# Side-chain mutations in a minibinder against a HutD family protein

The starting design is a 79-residue minibinder that lays two helices against a HutD family protein from Paracoccaceae.

Target sequence: MRHLTHADYVSMPWANGRGITIEMLRIEIGGGLLLRLSMATVSEDGPFSVFPNTERSLTVIQGPGFRLQGKDISLECRPLVPVAFPGDVAVRAVGTGGKVSEDFNVMTAAHLPKPEVTVLQNGGTMAARGGRLCLLALAPVTVNDRPVKRHDLVVWEDDMSVGPGGPAIAVRTVV

Starting design: SAALRLLYSANKLIADLIDAILETKSPKKEKQFYKIYWQAADAFSRIAKAIDDGDIEELKKLKPINDKLRDQYNEVLNR

Structure prediction before any mutation:
């Protein structure tokens, strides 16, 4: 079981200087992205980056949330409610009201099955179904009886048992 | 159930192929694994859809396809 902490993450300031993305996990083959897990801040209305050939899930993990708008996209990003949208279309954050939100992002290659993202409010079990599970702790929890601190990421190739407490976000992928 | 075991097998094959592509030091093996990977990703999507649709006949067709892809993976792995 891989246990990743902030020391393992990569901080990536946005090109426009208005935010920071913390990349927690990145997997590529042949120069193409398969999986990216990140946390980011959204402090003002504005465009999101476009990532070719990706499907995306976003979950607000702190703050009031915001709306995502694009040509054919209108999504309410509420705390701890995952939303999914294509990562290769232009969207922007609106309705931030000058308040800061943090979000957790899952990007997968569009040719793979979409990631399944589940919020565990107070523990639970997750089946890997032959793939992999990634768990982001939003508060101290246990995963298979091992302690996991807030904002740590656990990656495991089998079923997970998450102890009482939370919240935590579980991601099932084929990657 | 047999359907779930097939789905789990297909998931595992994709995961094994990704690891093989990332770990191999042979450009020839990497190319062979990558070719199998695309076929495995397609087979997985068809298995998942067949389960969602309750399409037992499609699942019967997909099992030997998935098994053959696993065999191809093992052949490249053991070269």
């Amino acid at each position: 079981m891989r246990h990743l902490t902030h020391a393992d993450y990569v901080s990536m300031p946005w090109a426009n200087g208005r935010g920071i993305t913390i990349e927690m996990l990145r997997i590529e083959i042949g120069g193409g992205l398969l999986l990216r897990l990140s946390m980011a801040t959204v402090s003002e209305d504005g465009p999101f980056s476009v990532f070719p050939n990706t499907e995306r899930s976003l979950t607000v993990i702190q703050g009031p949330g915001f709306r995502l708008q694009g040509k054919d996209i209108s999504l309410e990003c509420r705390p701890l409610v995952p939303v999914a949208f294509p990562g290769d279309v232009a969207v922007r954050a609106v309705g931030t009201g000058g308040k800061v939100s943090e979000d957790f992002n899952v990007m997968t290659a569009a040719h793979l099955p979409k990631p399944e993202v589940t919020v565990l409010q107070n523990g639970g079990t997750m089946a890997a179904r032959g793939g992999r599970l990634c768990l982001l702790a939003l508060a101290p929890v246990t995963v298979n009886d091992r302690p996991v601190k807030r904002h740590d990421l656990v990656v495991w190739e089998d079923d997970m048992s998450v102890g009482p407490g939370g919240p935590a976000i579980a991601v099932r992928t084929v990657v | 159930s047999a359907a779930l075991r097939l789905l789990y097998s297909a998931n595992k094959l994709i995961a094994d192929l990704i690891d093989a592509i990332l770990e191999t030091k042979s450009p020839k093996k990497e190319k062979q694994f990558y070719k199998i990977y695309w076929q495995a990703a397609d087979a997985f999507s068809r298995i998942a859809k067949a389960i969602d649709d309750g399409d037992i006949e499609e699942l019967k067709k997909l099992k030997p396809i998935n098994d053959k892809l696993r065999d191809q993976y093992n052949e490249v792995l053991n070269r």

Every structure and binding effect described here is a computational prediction, not a measurement.

On binder helix 1, Tyr8, Asn11 and Lys12 meet the target loop around Arg129 and Gly130. Binder Ile14 and Ile18 cover target Val174, Val175 and Leu34, while binder Asp19 forms a salt bridge with target Arg132. Target Ile29 lies between the helices, among binder Ile21, Leu22, Tyr34 and Tyr37. Along helix 2, Tyr37, Trp38 and Phe44 follow the target loop from His111 to Pro113.

## Mutant 1: K12D

Problem: What happens when binder Lys12 becomes aspartate?

Solution: The mutant ranks far lower and is dropped. Lys12 makes a backbone-to-backbone hydrogen bond with target Gly130, which aspartate could also make, yet the mutant cannot be placed reliably. Repulsion from nearby target Glu157 is a plausible cause.

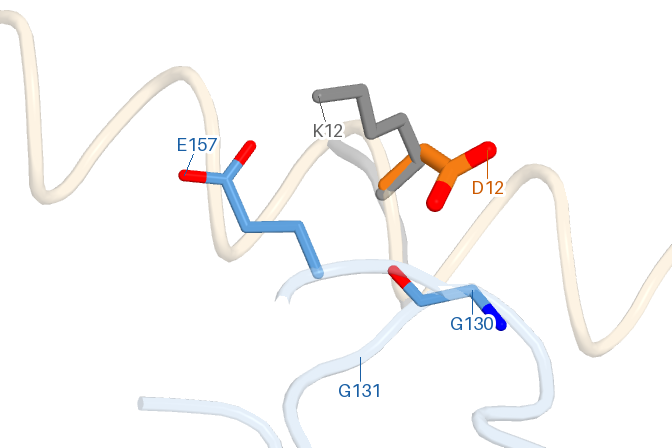
K12D laid onto the earlier design's pose, with the old side chain gray, the new one orange, and target Gly130, Gly131 and Glu157 blue. These views use one predicted model apiece and draw its polar contacts as dashes; a bond that most other predictions lack is treated as absent in the text.

## Mutant 2: L22Y/Y34V

Problem: How does the binder fare with a larger residue at 22 and a smaller one at 34?

Solution: Predicted affinity decreases, so neither mutation is kept. Both original side chains rest against target Ile29, and the mutant's position is uncertain. Tyrosine may crowd that isoleucine or valine may fall short of it, but their effects cannot be separated.

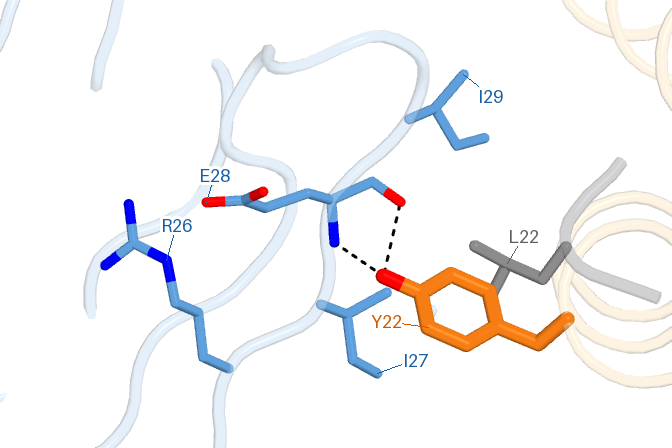
L22Y with target Arg26, Ile27, Glu28 and Ile29.

## Mutant 3: W38Y

Problem: What does tyrosine do in place of binder Trp38?

Solution: The modelled interaction gets weaker, and tryptophan stays. Its broad ring lies against target His111. Tyrosine may cover the histidine less well, although there is no dependable structure to confirm this.

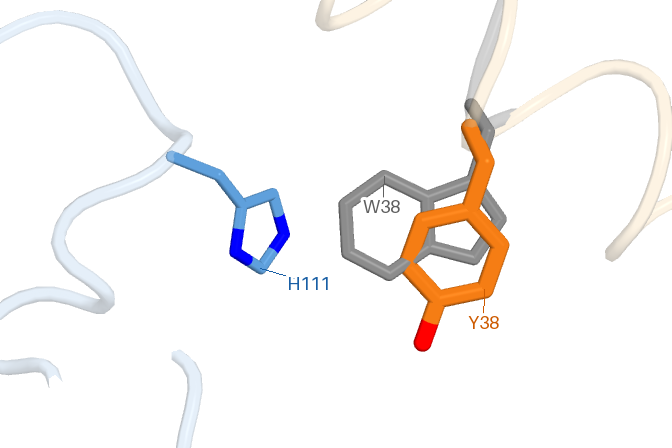
W38Y with target His111.

## Mutant 4: Y8S

Problem: What follows from shortening binder Tyr8 to serine?

Solution: This mutant is predicted to bind more weakly and is set aside. Tyr8 leans on target Arg129, and aromatic rings make good partners for arginine. Serine probably gives up that contact, though the new arrangement is unresolved.

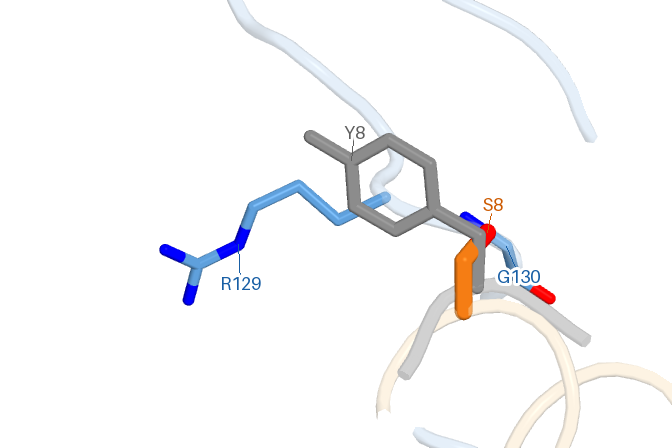
Y8S with target Arg129 and Gly130.

## Mutant 5: L22A/Y37Q

Problem: How do alanine at binder position 22 and glutamine at 37 perform together?

Solution: The calculation strongly disfavors the pair, and the starting design remains the best so far. Leu22 touches target Ile29, while Tyr37 spans target Ile29, His111 and Leu112 and hydrogen-bonds to the histidine. No trustworthy placement emerges. Lost nonpolar surface is a likely reason, but neither mutation can be blamed alone.

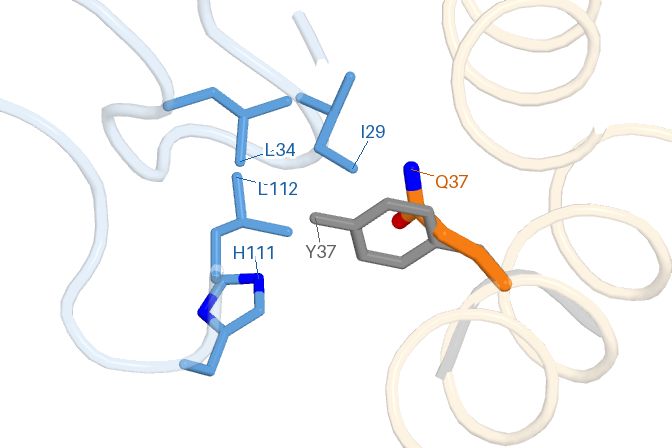
Y37Q laid onto the earlier design's pose, with target Ile29, Leu34, His111 and Leu112.

## Mutant 6: A15V

Problem: What happens when Ala15, on binder helix 1, becomes valine?

Solution: Predicted affinity increases greatly, making this the best design so far. Alanine only grazes target Arg132 and Val174, whereas valine settles against target Gly131 and Val175, apparently filling spare room. Binder Asn11 moves its hydrogen bond from the backbone of target Arg129 to that of Val174. Binder Tyr34 also reaches target Gly30, and binder Tyr37 reaches target Leu34.

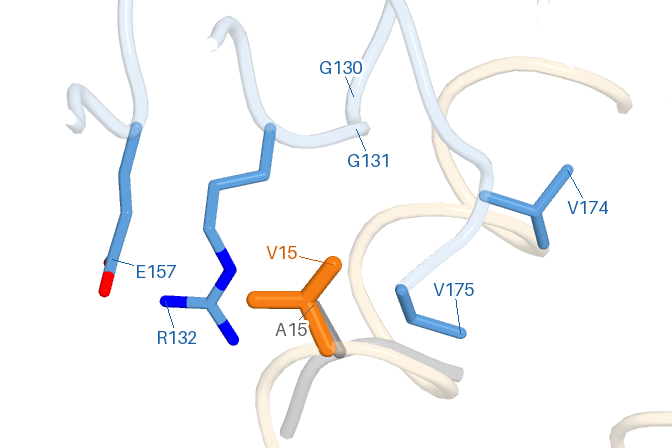
A15V with target Gly131, Arg132, Val174 and Val175.

## Mutant 7: A41V

Problem: With Val15 carried forward, what does the same substitution do at Ala41 on binder helix 2?

Solution: The ranking is about the same, and the mutation is not retained. Alanine skims target His111 and Leu112, and valine meets His111 more fully. Changes elsewhere may cancel out: binder Ile14 gains target Pro113, binder Val15 trades target Val175 for Val174, and binder Tyr34 loses target Gly30. The hydrogen bond from binder Asn11 returns to target Arg129.

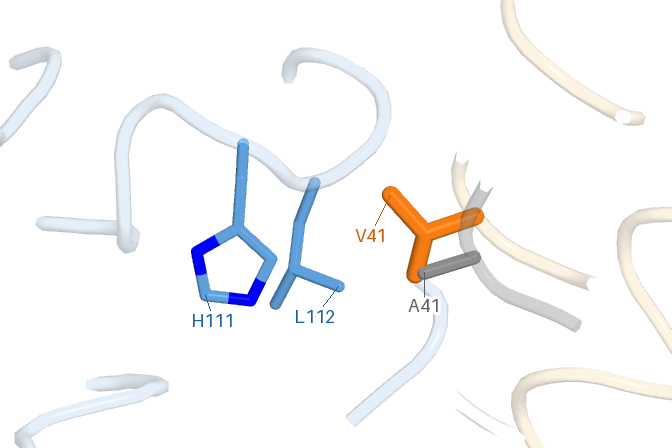
A41V with target His111 and Leu112.

## Mutant 8: W38Y

Problem: How does tyrosine at 38 fare now that the binder carries Val15?

Solution: The mutant ranks far lower than the best design so far, so Trp38 remains. Tyrosine still touches target His111, and binder Tyr8 even gains target Gly130. These contacts do not explain the drop, though tryptophan's larger surface may matter.

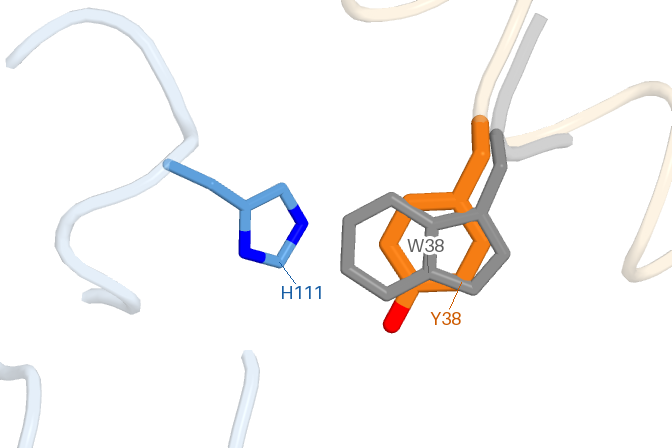
W38Y beside target His111.

## Mutant 9: Y34M/A41V

Problem: What results from pairing methionine at binder position 34 with valine at 41?

Solution: The modelled interaction gets stronger, and both mutations join Val15. Met34 keeps tyrosine's contact with target Ile29 but not Gly30, Val41 meets target His111, and binder Val15 loses target Val175. Because A41V alone makes little difference, the gain probably comes from Y34M or the combination. Flexible methionine may fit more closely around Ile29.

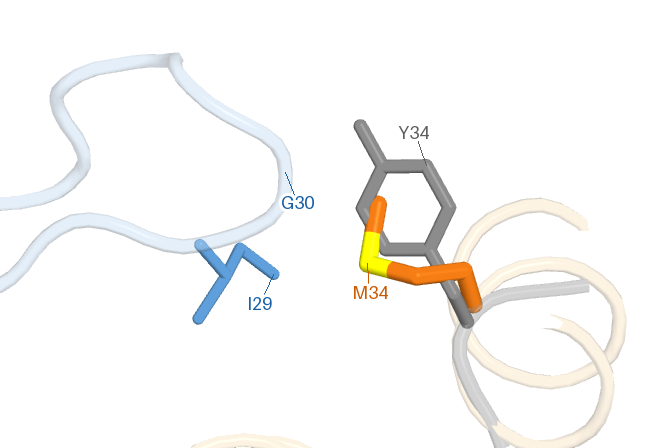
Y34M with target Ile29 and Gly30.

## Mutant 10: M34L

Problem: How does leucine compare with methionine at binder position 34?

Solution: Predicted affinity decreases sharply, and Met34 stays. Methionine lies against target Ile29, whereas the leucine mutant has no well-defined placement. Both side chains are nonpolar and similar in size, which suggests that shape matters: leucine branches where methionine extends and bends.

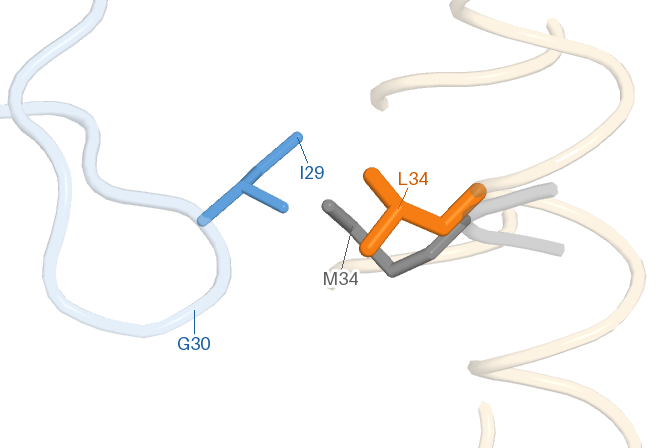
M34L with target Ile29 and Gly30.

## Mutant 11: I21W/V41E

Problem: What do tryptophan at binder position 21 and glutamate at 41 do together?

Solution: The mutant is predicted to bind far more weakly and is discarded. Ile21 touches target Ile29 and Val41 touches target His111, but their replacements cannot be located with confidence. The cause could be tryptophan's bulk, partial burial of glutamate's charge, or both.

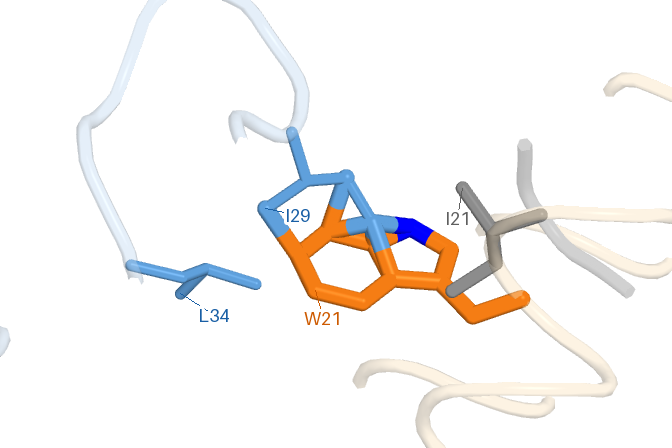
I21W with target Ile29 and Leu34.

## Mutant 12: I21M

Problem: What if binder Ile21 becomes methionine instead?

Solution: Predicted affinity is essentially unchanged, so Ile21 stays. Methionine preserves the contact with target Ile29, suggesting that either medium-sized nonpolar residue serves. Binder Lys12 no longer presses against target Gly130, nor binder Val41 against target His111, at no evident net cost.

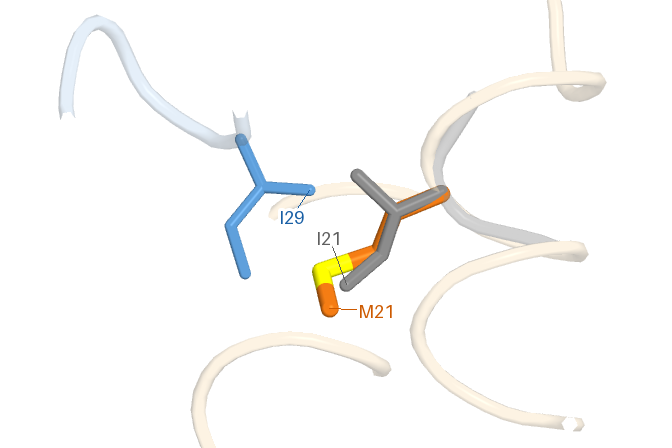
I21M with target Ile29.

## Mutant 13: F44R

Problem: What happens when Phe44, on binder helix 2, becomes arginine?

Solution: The mutant is predicted to bind more tightly and becomes the best design so far. Both side chains rest on target Pro113 and no salt bridge appears, so the contacts leave the gain unexplained. Arginine may offer its carbon chain to the proline while keeping its charge in water.

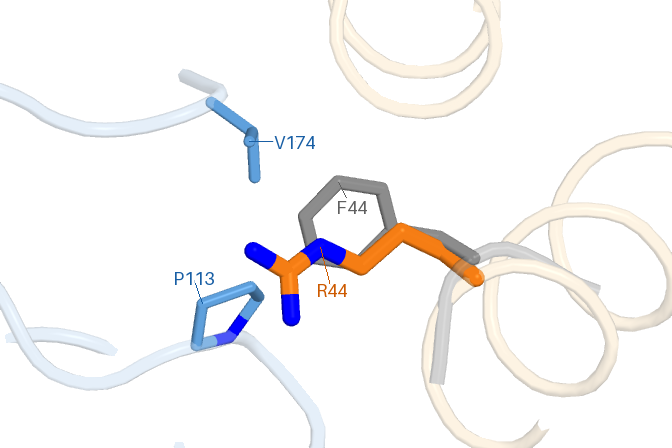
F44R with target Pro113 and Val174.

## Mutant 14: K12R

Problem: How does arginine compare with lysine at binder position 12?

Solution: The two rank about equally, and Lys12 is retained. Arginine keeps the contact and backbone hydrogen bond with target Gly130. It adds hydrogen bonds to the backbones of target Gly131 and Glu157, plus a salt bridge with Glu157. The cost of shedding water and immobilizing a long side chain may offset these additions.

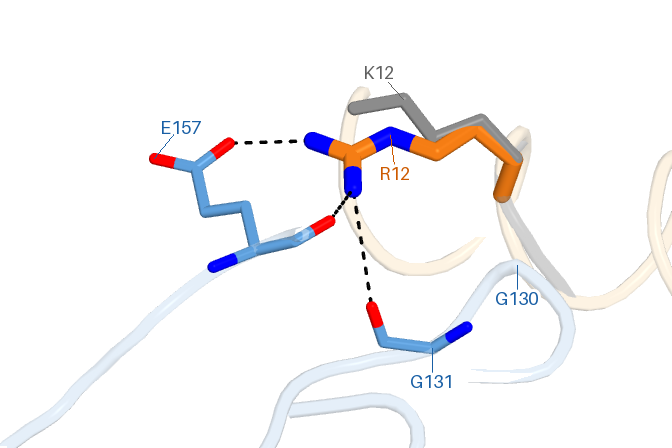
K12R with target Gly130, Gly131 and Glu157.

## Mutant 15: I18F

Problem: What does phenylalanine do in place of binder Ile18?

Solution: The calculation disfavors it, and Ile18 stays. The ring keeps isoleucine's contacts with target Leu34 and Val175 and also reaches target Ile27 and Ile29. However, binder Leu22 and Tyr37 lose their hold on Ile29, and Tyr37 no longer nestles against target His111. The larger residue seems to displace its neighbors.

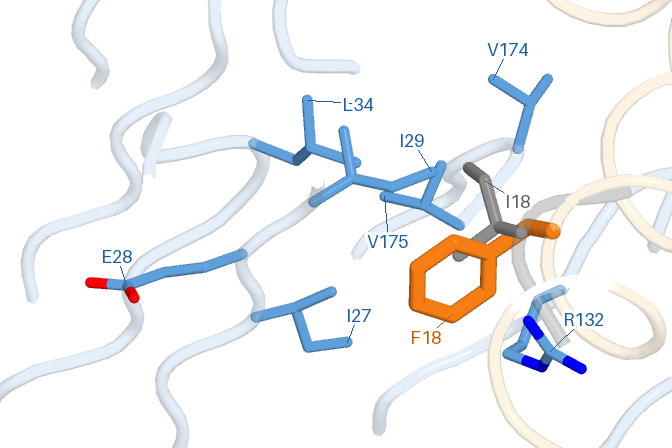
I18F with target Ile27, Ile29, Leu34 and Val175.

## The final design: A15V/Y34M/A41V/F44R

The best design overall is mutant 13, which ranks far higher than the start and has a confidently predicted interface.

Final sequence: SAALRLLYSANKLIVDLIDAILETKSPKKEKQFMKIYWQAVDARSRIAKAIDDGDIEELKKLKPINDKLRDQYNEVLNR

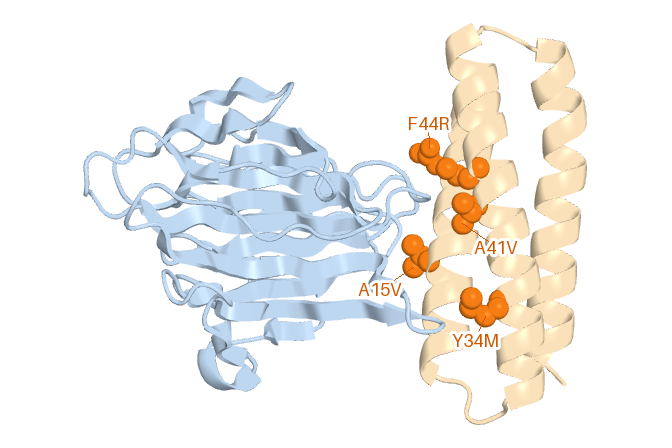
The whole final complex, with the target pale blue, the binder pale orange, and side chains that differ from the start as orange spheres.

## What this target wants from a binder

The predictions favor a closely fitted nonpolar surface. Valine at binder position 15, against target Gly131 and Val174 in the final design, brings the largest gain. Beside it, binder Ile18 suits target Leu34 and Val175. Around target Ile29, the favored binder residues are isoleucine or methionine at 21 and methionine at 34, together with Leu22 and Tyr37, which are tested only in paired mutations.

Elsewhere on the binder, the calculations prefer Tyr8 against target Arg129, Trp38 against target His111, Arg44 against target Pro113, and lysine or arginine at 12, near target Glu157. Alanine and valine rank alike at 41 when compared alone. Binder Asn11, Ile14 and Asp19 supply a hydrogen bond, a nonpolar contact and a salt bridge respectively, but their importance is untested.

The predictions argue against serine at binder position 8, aspartate at 12, phenylalanine at 18, leucine at 34 and tyrosine at 38, and against pairing tryptophan at 21 with glutamate at 41. Extra contacts alone do not ensure higher predicted affinity: the calculations appear to favor side chains that fill the available space while leaving their neighbors in place.